Client: Which surface does the binder cover? My target is the hydrogenase assembly protein HupF from Cyanophyceae.

Target sequence: MCLAVPGQVVAIVSGDQQLATVDLSGVRRSVSLACLVTPDRPIEQWVGRWVVVHAGFALEELDVAAATETLTWIDRLITPA

Starting minibinder, 85 residues: SNLSPRQVRRNMRKIGRAYLDILLEVESEGEIEYYKRLFRKAVRRNRDDARVLKREVSSIAEEEGEEGREIARILIRIIEEVLND

This is the structural model for those sequences.
Amino acid sequence: MCLAVPGQVVAIVSGDQQLATVDLSGVRRSVSLACLVTPDRPIEQWVGRWVVVHAGFALEELDVAAATETLTWIDRLITPA
Amino acid sequence: SNLSPRQVRRNMRKIGRAYLDILLEVESEGEIEYYKRLFRKAVRRNRDDARVLKREVSSIAEEEGEEGREIARILIRIIEEVLND
Repeated sequence: MCLAVPGQVVAIVSGDQQLATVDLSGVRRSVSLACLVTPDRPIEQWVGRWVVVHAGFALEELDVAAATETLTWIDRLITPA
Repeated sequence: SNLSPRQVRRNMRKIGRAYLDILLEVESEGEIEYYKRLFRKAVRRNRDDARVLKREVSSIAEEEGEEGREIARILIRIIEEVLND
């Protein structure tokens, strides 16, 4: 099953390469923000933001409530009943 | 916050590559429709450069097999829909 995983941007790795460190449920990975960064929202404004990550790319921004709900939902899918 | 033309091409190519790779993986109609909606949002966020994105997706398609080219055509259709809405 392919799921987009919520994570929180914790640091910028490279502004030129649009890479950030994202905390994905306790695991930190370099993730591309190329799909989200615009001139109005440059990469440095993304630290602390919640994103949905798939295949090394951040695809969508989540607000805190949506990120919490998404993590709860994923936990139910992974954890055996 | 001004990007060079080379940086714009690089960013648009990353977007196209990401969604092509994702759509190659997913199999259910629900997942396919979900990621198509996200791609449409990404195209709208980058409307000023959507023609560059279309060119880059076409270029990526040349590197792909039949399934990847079919997905590229889907992505191009979405880009065209945004450009014409």

Consultant: The site spans the target's N-terminal tip, a loop from A34 to T38, and strands carrying H54, F57, L59 and E60, along with Q17 and Q18. The structures, and whether each change helps or hurts binding, are computed predictions that no measurement has confirmed. Each mutant is compared with the reference, the best design so far.

Client: What does L38I do in the binder's second helix?

Consultant: The starting design has no reliable docked position, so L38 has no assignable partners. The mutant comes out behind in the prediction. Its placement is uncertain too, so contacts cannot explain why.

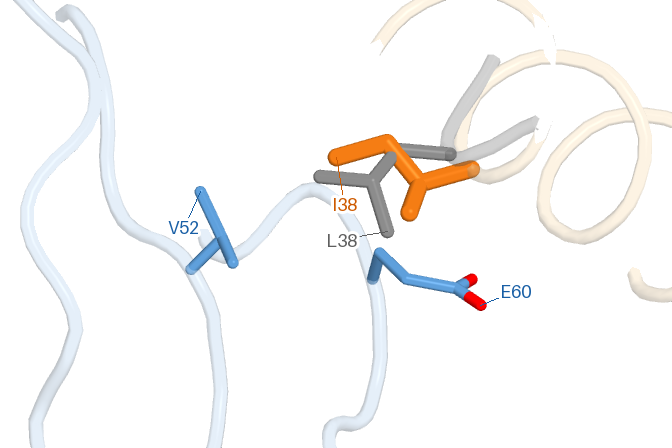
L38I near target V52 and E60, with the old binder overlaid on the new pose, the old side chain gray, the new one orange and target residues blue. These views use one predicted model apiece and draw its polar contacts as dashes; the text follows the consensus of the predictions, so the two can differ.

Client: And I15F/A18W/E31I?

Consultant: Binder I15 and A18 lie in the first helix and E31 in the second, all without known partners. By the model, this mutant is less likely to bind. It also fails to dock convincingly, and no single mutation can be blamed.

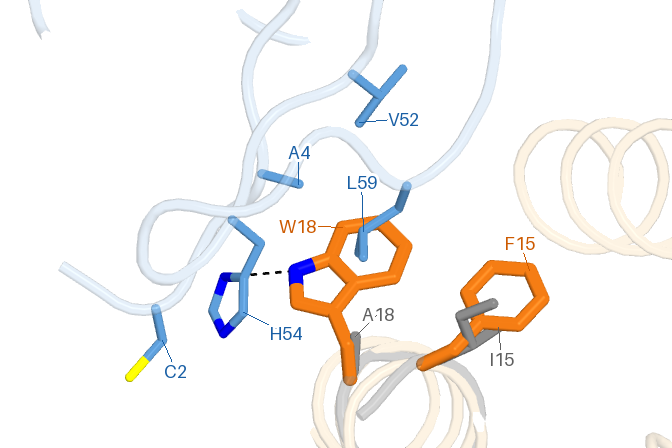
A18W and I15F near target C2, H54 and L59, with the old binder overlaid on the new pose.

Client: What about N46K?

Consultant: N46, in the binder's second helix, likewise has no defined contacts. The mutant comes out far ahead in the prediction and becomes the reference. The binder now has a clear placement, with K46 hydrogen-bonding to the backbone of target A34 and V37. Lysine probably reaches carbonyl oxygens in that loop that the shorter asparagine cannot.

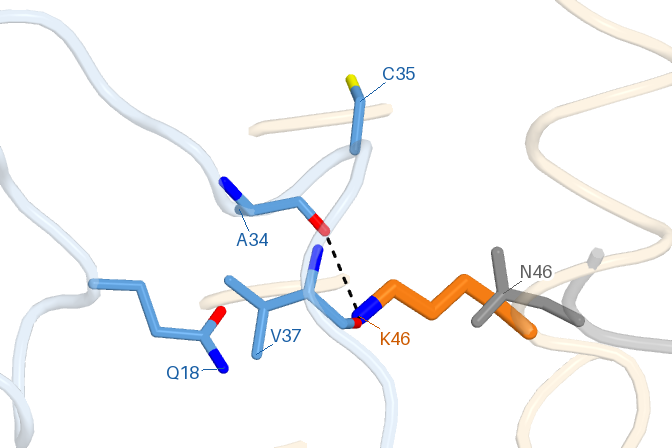
N46K beside target Q18, A34, C35 and V37.

Client: With K46 in place, how does L38P fare?

Consultant: Binder L38 rests against target L59 and E60. With proline the design is far less likely to bind, by the model, and its placement becomes uncertain. Proline probably both removes leucine's packing and disturbs the helix.

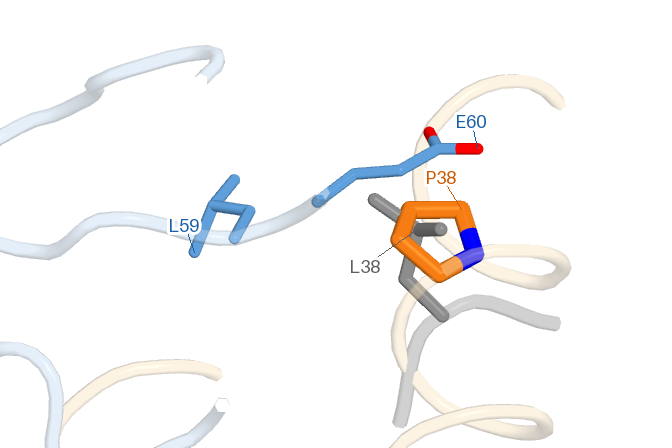
L38P beside target L59 and E60.

Client: What happens with I15H?

Consultant: I15, in the first helix, packs against target A34 and C35. The mutant falls far behind in the prediction, with no dependable complex. This small nonpolar patch seems poorly suited to a polar ring.

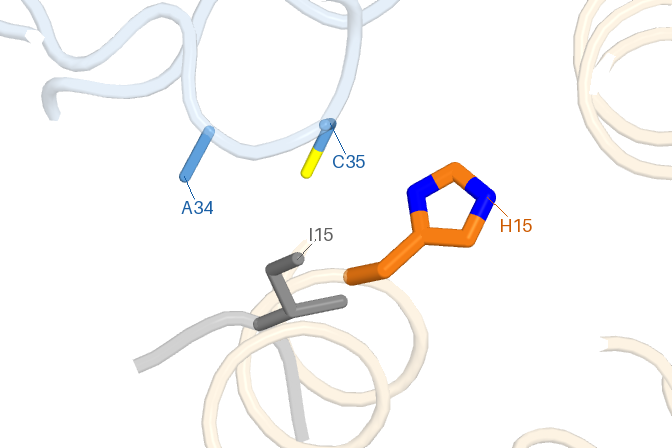
I15H beside target A34 and C35.

Client: How about Y19R/I22V/E31K?

Consultant: Binder Y19 touches target L59, I22 touches target H54 and L59, and E31 hydrogen-bonds to the backbone of target C2. The combination comes out far behind in the prediction and has no settled placement. Lost packing or the charge reversal near the target's N-terminus could be responsible, but the effects cannot be separated.

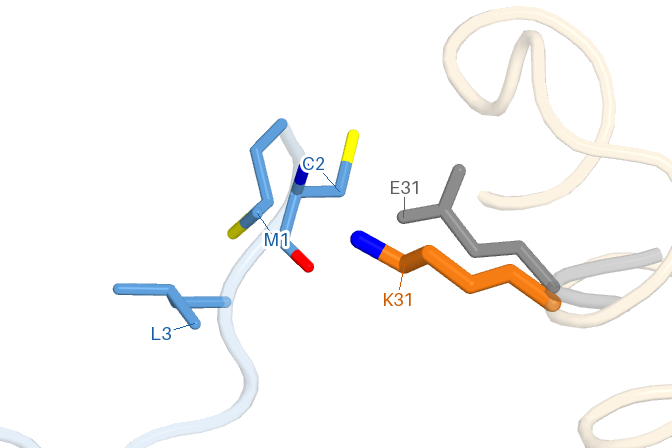
E31K near target M1, C2 and L3, with the mutant overlaid on the reference pose.

Client: And K41Y?

Consultant: K41, in the second helix, forms a salt bridge with target E60. The model makes this mutant much less likely to bind and cannot place it reliably. Tyrosine has no positive charge to offer the glutamate, which is the likely cost.

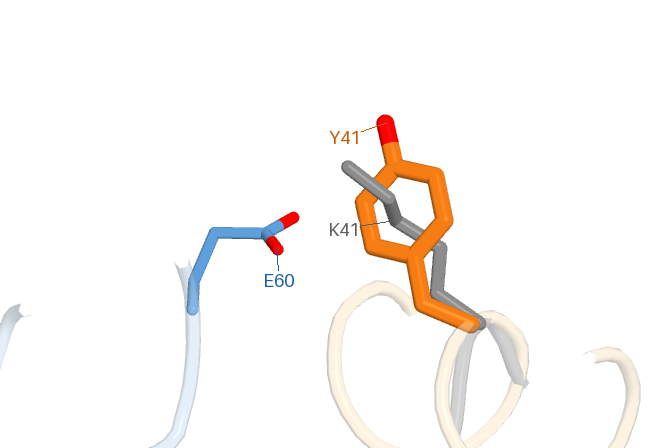
K41Y near target E60, with the mutant overlaid on the reference pose.

Client: What does K46W do?

Consultant: It replaces the lysine that bonds to the backbone of target A34 and V37. The prediction puts it far behind, and the defined docking disappears. A bulky indole presumably cannot reproduce the hydrogen bonds of a flexible, charged tip.

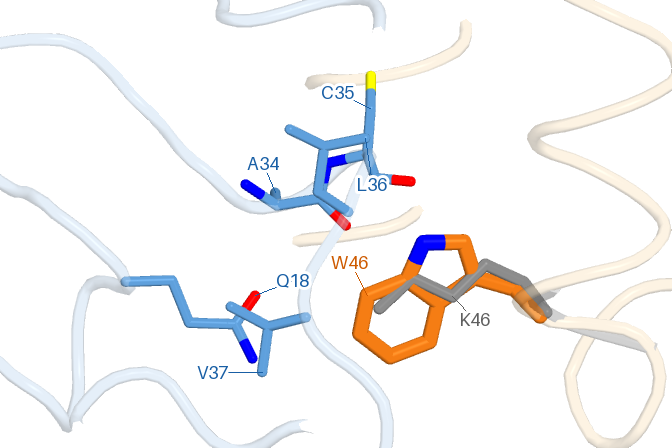
K46W near target A34, C35 and V37, with the mutant overlaid on the reference pose.

Client: What about Y34I?

Consultant: Y34, in the binder's second helix, only grazes target V52. The mutant comes out behind in the prediction. I34 finds target L77, but binder R45 loses its packing against target T38. The new contact may not repay what is lost at the loop.

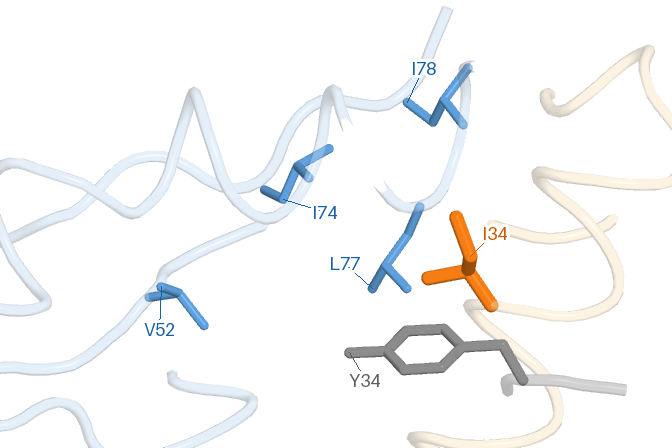
Y34I among target V52, I74, L77 and I78.

Client: And L38V?

Consultant: This shortens the leucine lying against target L59 and E60. By the model, binding becomes far less likely, and no trustworthy arrangement remains. Valine is nonpolar too, but its shorter reach and branching next to the backbone probably suit both the contact and the helix less well.

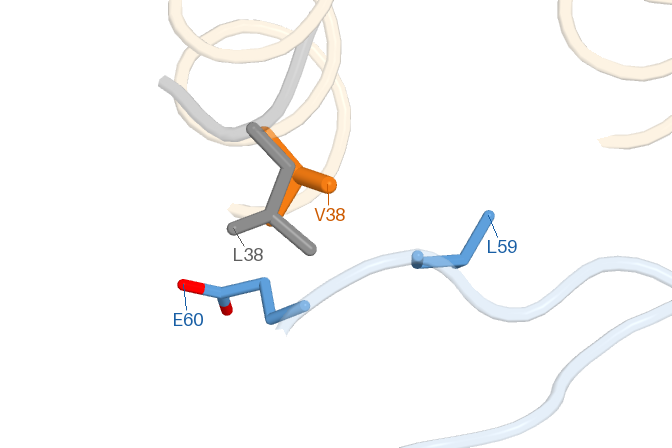
L38V beside target L59 and E60.

Client: How does V26A/L38I/R51H compare?

Consultant: Binder V26, in a loop, touches target C2, and L38 touches target L59 and E60. R51, in the third helix, has no lasting target contact. The mutant lands behind in the prediction. A26 loses its contact, I38 keeps only target E60, and H51 gains nothing. Binder E25 also loses its hydrogen bond to target H54, and R45 its packing on target T38. Thinner packing is a plausible cause, though no mutation is isolated.

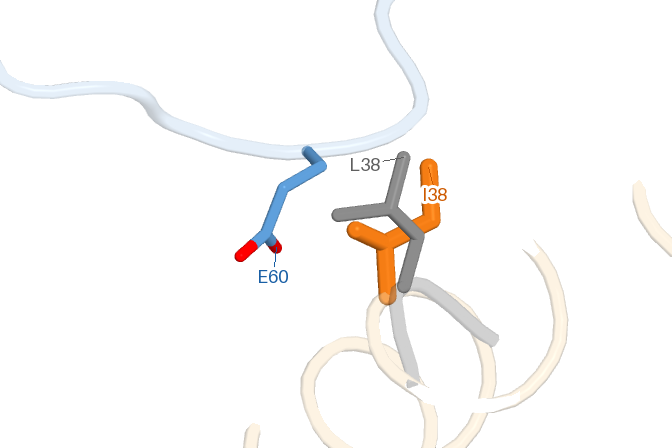
L38I near target E60, with the old binder overlaid on the new pose.

Client: What happens with I15E?

Consultant: The isoleucine covers target A34 and C35. Glutamate leaves the design far behind in the prediction, without a clear docked position. As with histidine, a polar group seems unwelcome here, and burying a charge is generally costly.

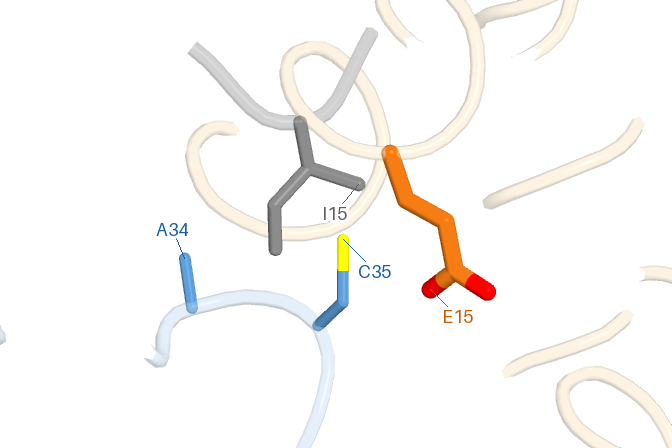
I15E beside target A34 and C35.

Client: And E25I/L38I/K41L?

Consultant: E25, in the first helix, leans on target C2 and hydrogen-bonds to target H54. Binder L38 meets target L59 and E60, and K41 pairs with that same glutamate. This mutant is far less likely to bind, by the model, and cannot be placed with confidence. Losing the salt bridge would fit the K41Y result, but all three mutations may contribute.

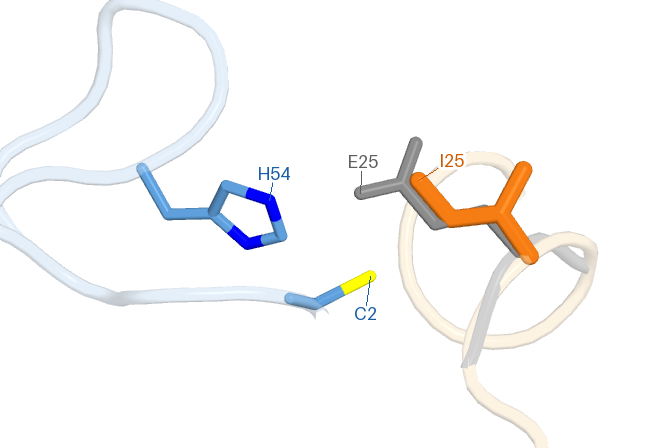
E25I near target C2 and H54, with the mutant overlaid on the reference pose.

Client: What about A18L?

Consultant: A18, in the binder's first helix, sits against target F57. The mutant comes out far ahead in the prediction, so the reference now carries A18L/N46K. L18 still meets target F57, and K46 gains packing on target C35. Binder Y19 and I22 let go of target L59, and E25 loses its hydrogen bond to target H54. Leucine probably covers the aromatic ring more fully than alanine, outweighing those losses.

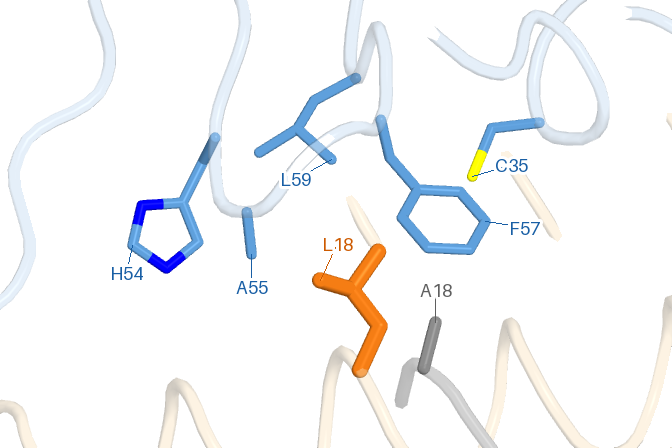
A18L among target C35, H54, A55, F57 and L59.

Client: How does N11Q fare?

Consultant: N11, in the first helix, hydrogen-bonds to target Q18. The mutant comes out about level in the prediction and is not kept. Q11 retains the bond and adds packing on target A34, while binder R45 loses a hydrogen bond to the backbone of target L59. Gain and loss may cancel.

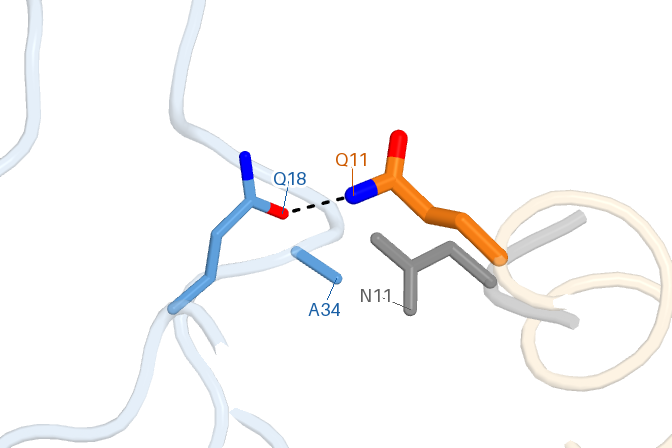
N11Q beside target Q18 and A34.

Client: And K41R?

Consultant: In this reference, K41 both packs against target E60 and forms a salt bridge with it. The mutant is about as likely to bind, by the model, so lysine stays. Arginine makes the same contacts, suggesting that positive charge matters more here than exact shape.

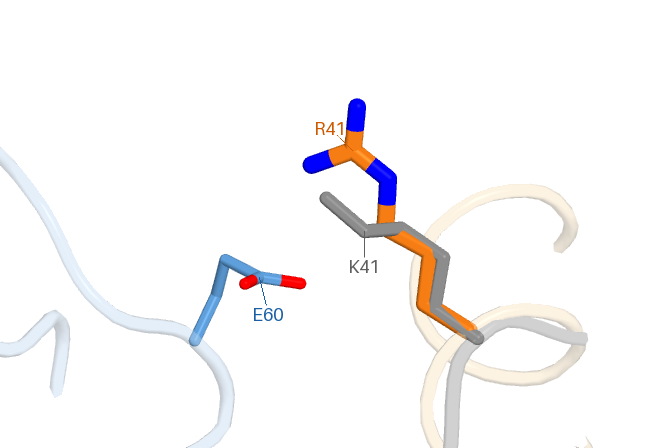
K41R beside target E60.

Client: What does N11Q/L38I/D49N do?

Consultant: Binder N11 bonds to target Q18, L38 lies on target L59 and E60, and D49, in a loop, has no persistent partner on the target. The prediction puts this mutant behind. Q11 keeps its bond and adds target A34, I38 holds only target L59, and N49 remains unengaged. Since N11Q alone changes little, L38I is the likeliest cause, although D49N is not excluded.

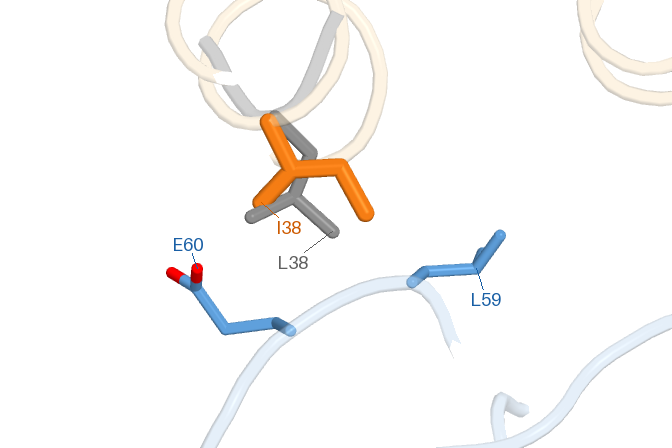
L38I beside target L59 and E60.

Client: How about L3M/N11Q/A42T?

Consultant: Binder L3, in the opening loop, brushes target D16 and Q18, and N11 bonds to target Q18. A42, in the second helix, just reaches target C35. The mutant comes out ahead in the prediction and becomes the reference. M3 packs against target Q18, Q11 bonds to the backbone of target Q17, and T42 rests on target C35. Binder E31 regains its bond to the backbone of target C2, while K46 loses its packing on target C35. Firming up two marginal contacts may explain the gain, but the credit belongs to the three mutations together.

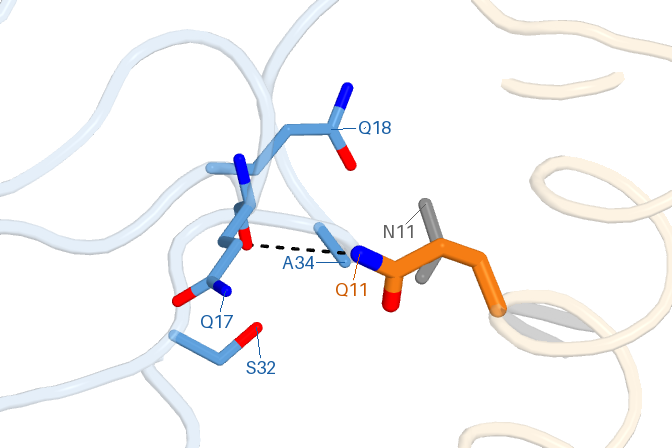
N11Q among target Q17, Q18, S32 and A34.

Client: Which design is best overall?

Consultant: The one carrying L3M/N11Q/A18L/A42T/N46K. It comes out far ahead of the start in the prediction, with a confidently modelled interface.

Its sequence: SNMSPRQVRRQMRKIGRLYLDILLEVESEGEIEYYKRLFRKTVRRKRDDARVLKREVSSIAEEEGEEGREIARILIRIIEEVLND

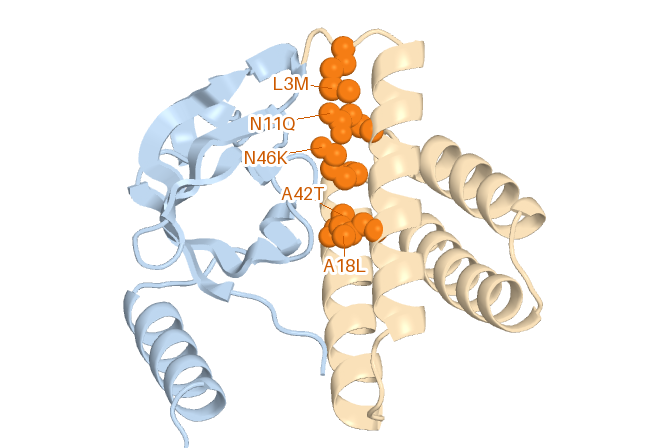
The whole final complex, with the target pale blue, the binder pale orange and side chains that differ from the start as orange spheres.

Client: So what does this target want from a binder?

Consultant: The predictions favor two helices offering nonpolar packing alongside long, positively charged side chains. The clearest gains come from lysine at binder position 46, reaching the backbone of target A34 and V37, and leucine at 18, against target F57. They also favor isoleucine at 15 over target A34 and C35, leucine at 38 spanning target L59 and E60, and lysine or arginine at 41 facing target E60.

Other modelled contacts lack a separate test. Binder R45 links the target's loop to target E60, K14 adds packing on target F57, and I22 meets target H54. Binder E25, V26, E31 and Y35 surround target C2, while M3, Q11 and T42 are favored as a set.

The predictions argue against histidine or glutamate at binder position 15, aromatic replacements for the lysines at 41 and 46, and isoleucine at 34. At 38, even similar side chains deserve caution: valine, like proline, falls far behind, and every mutant containing isoleucine there trails its reference.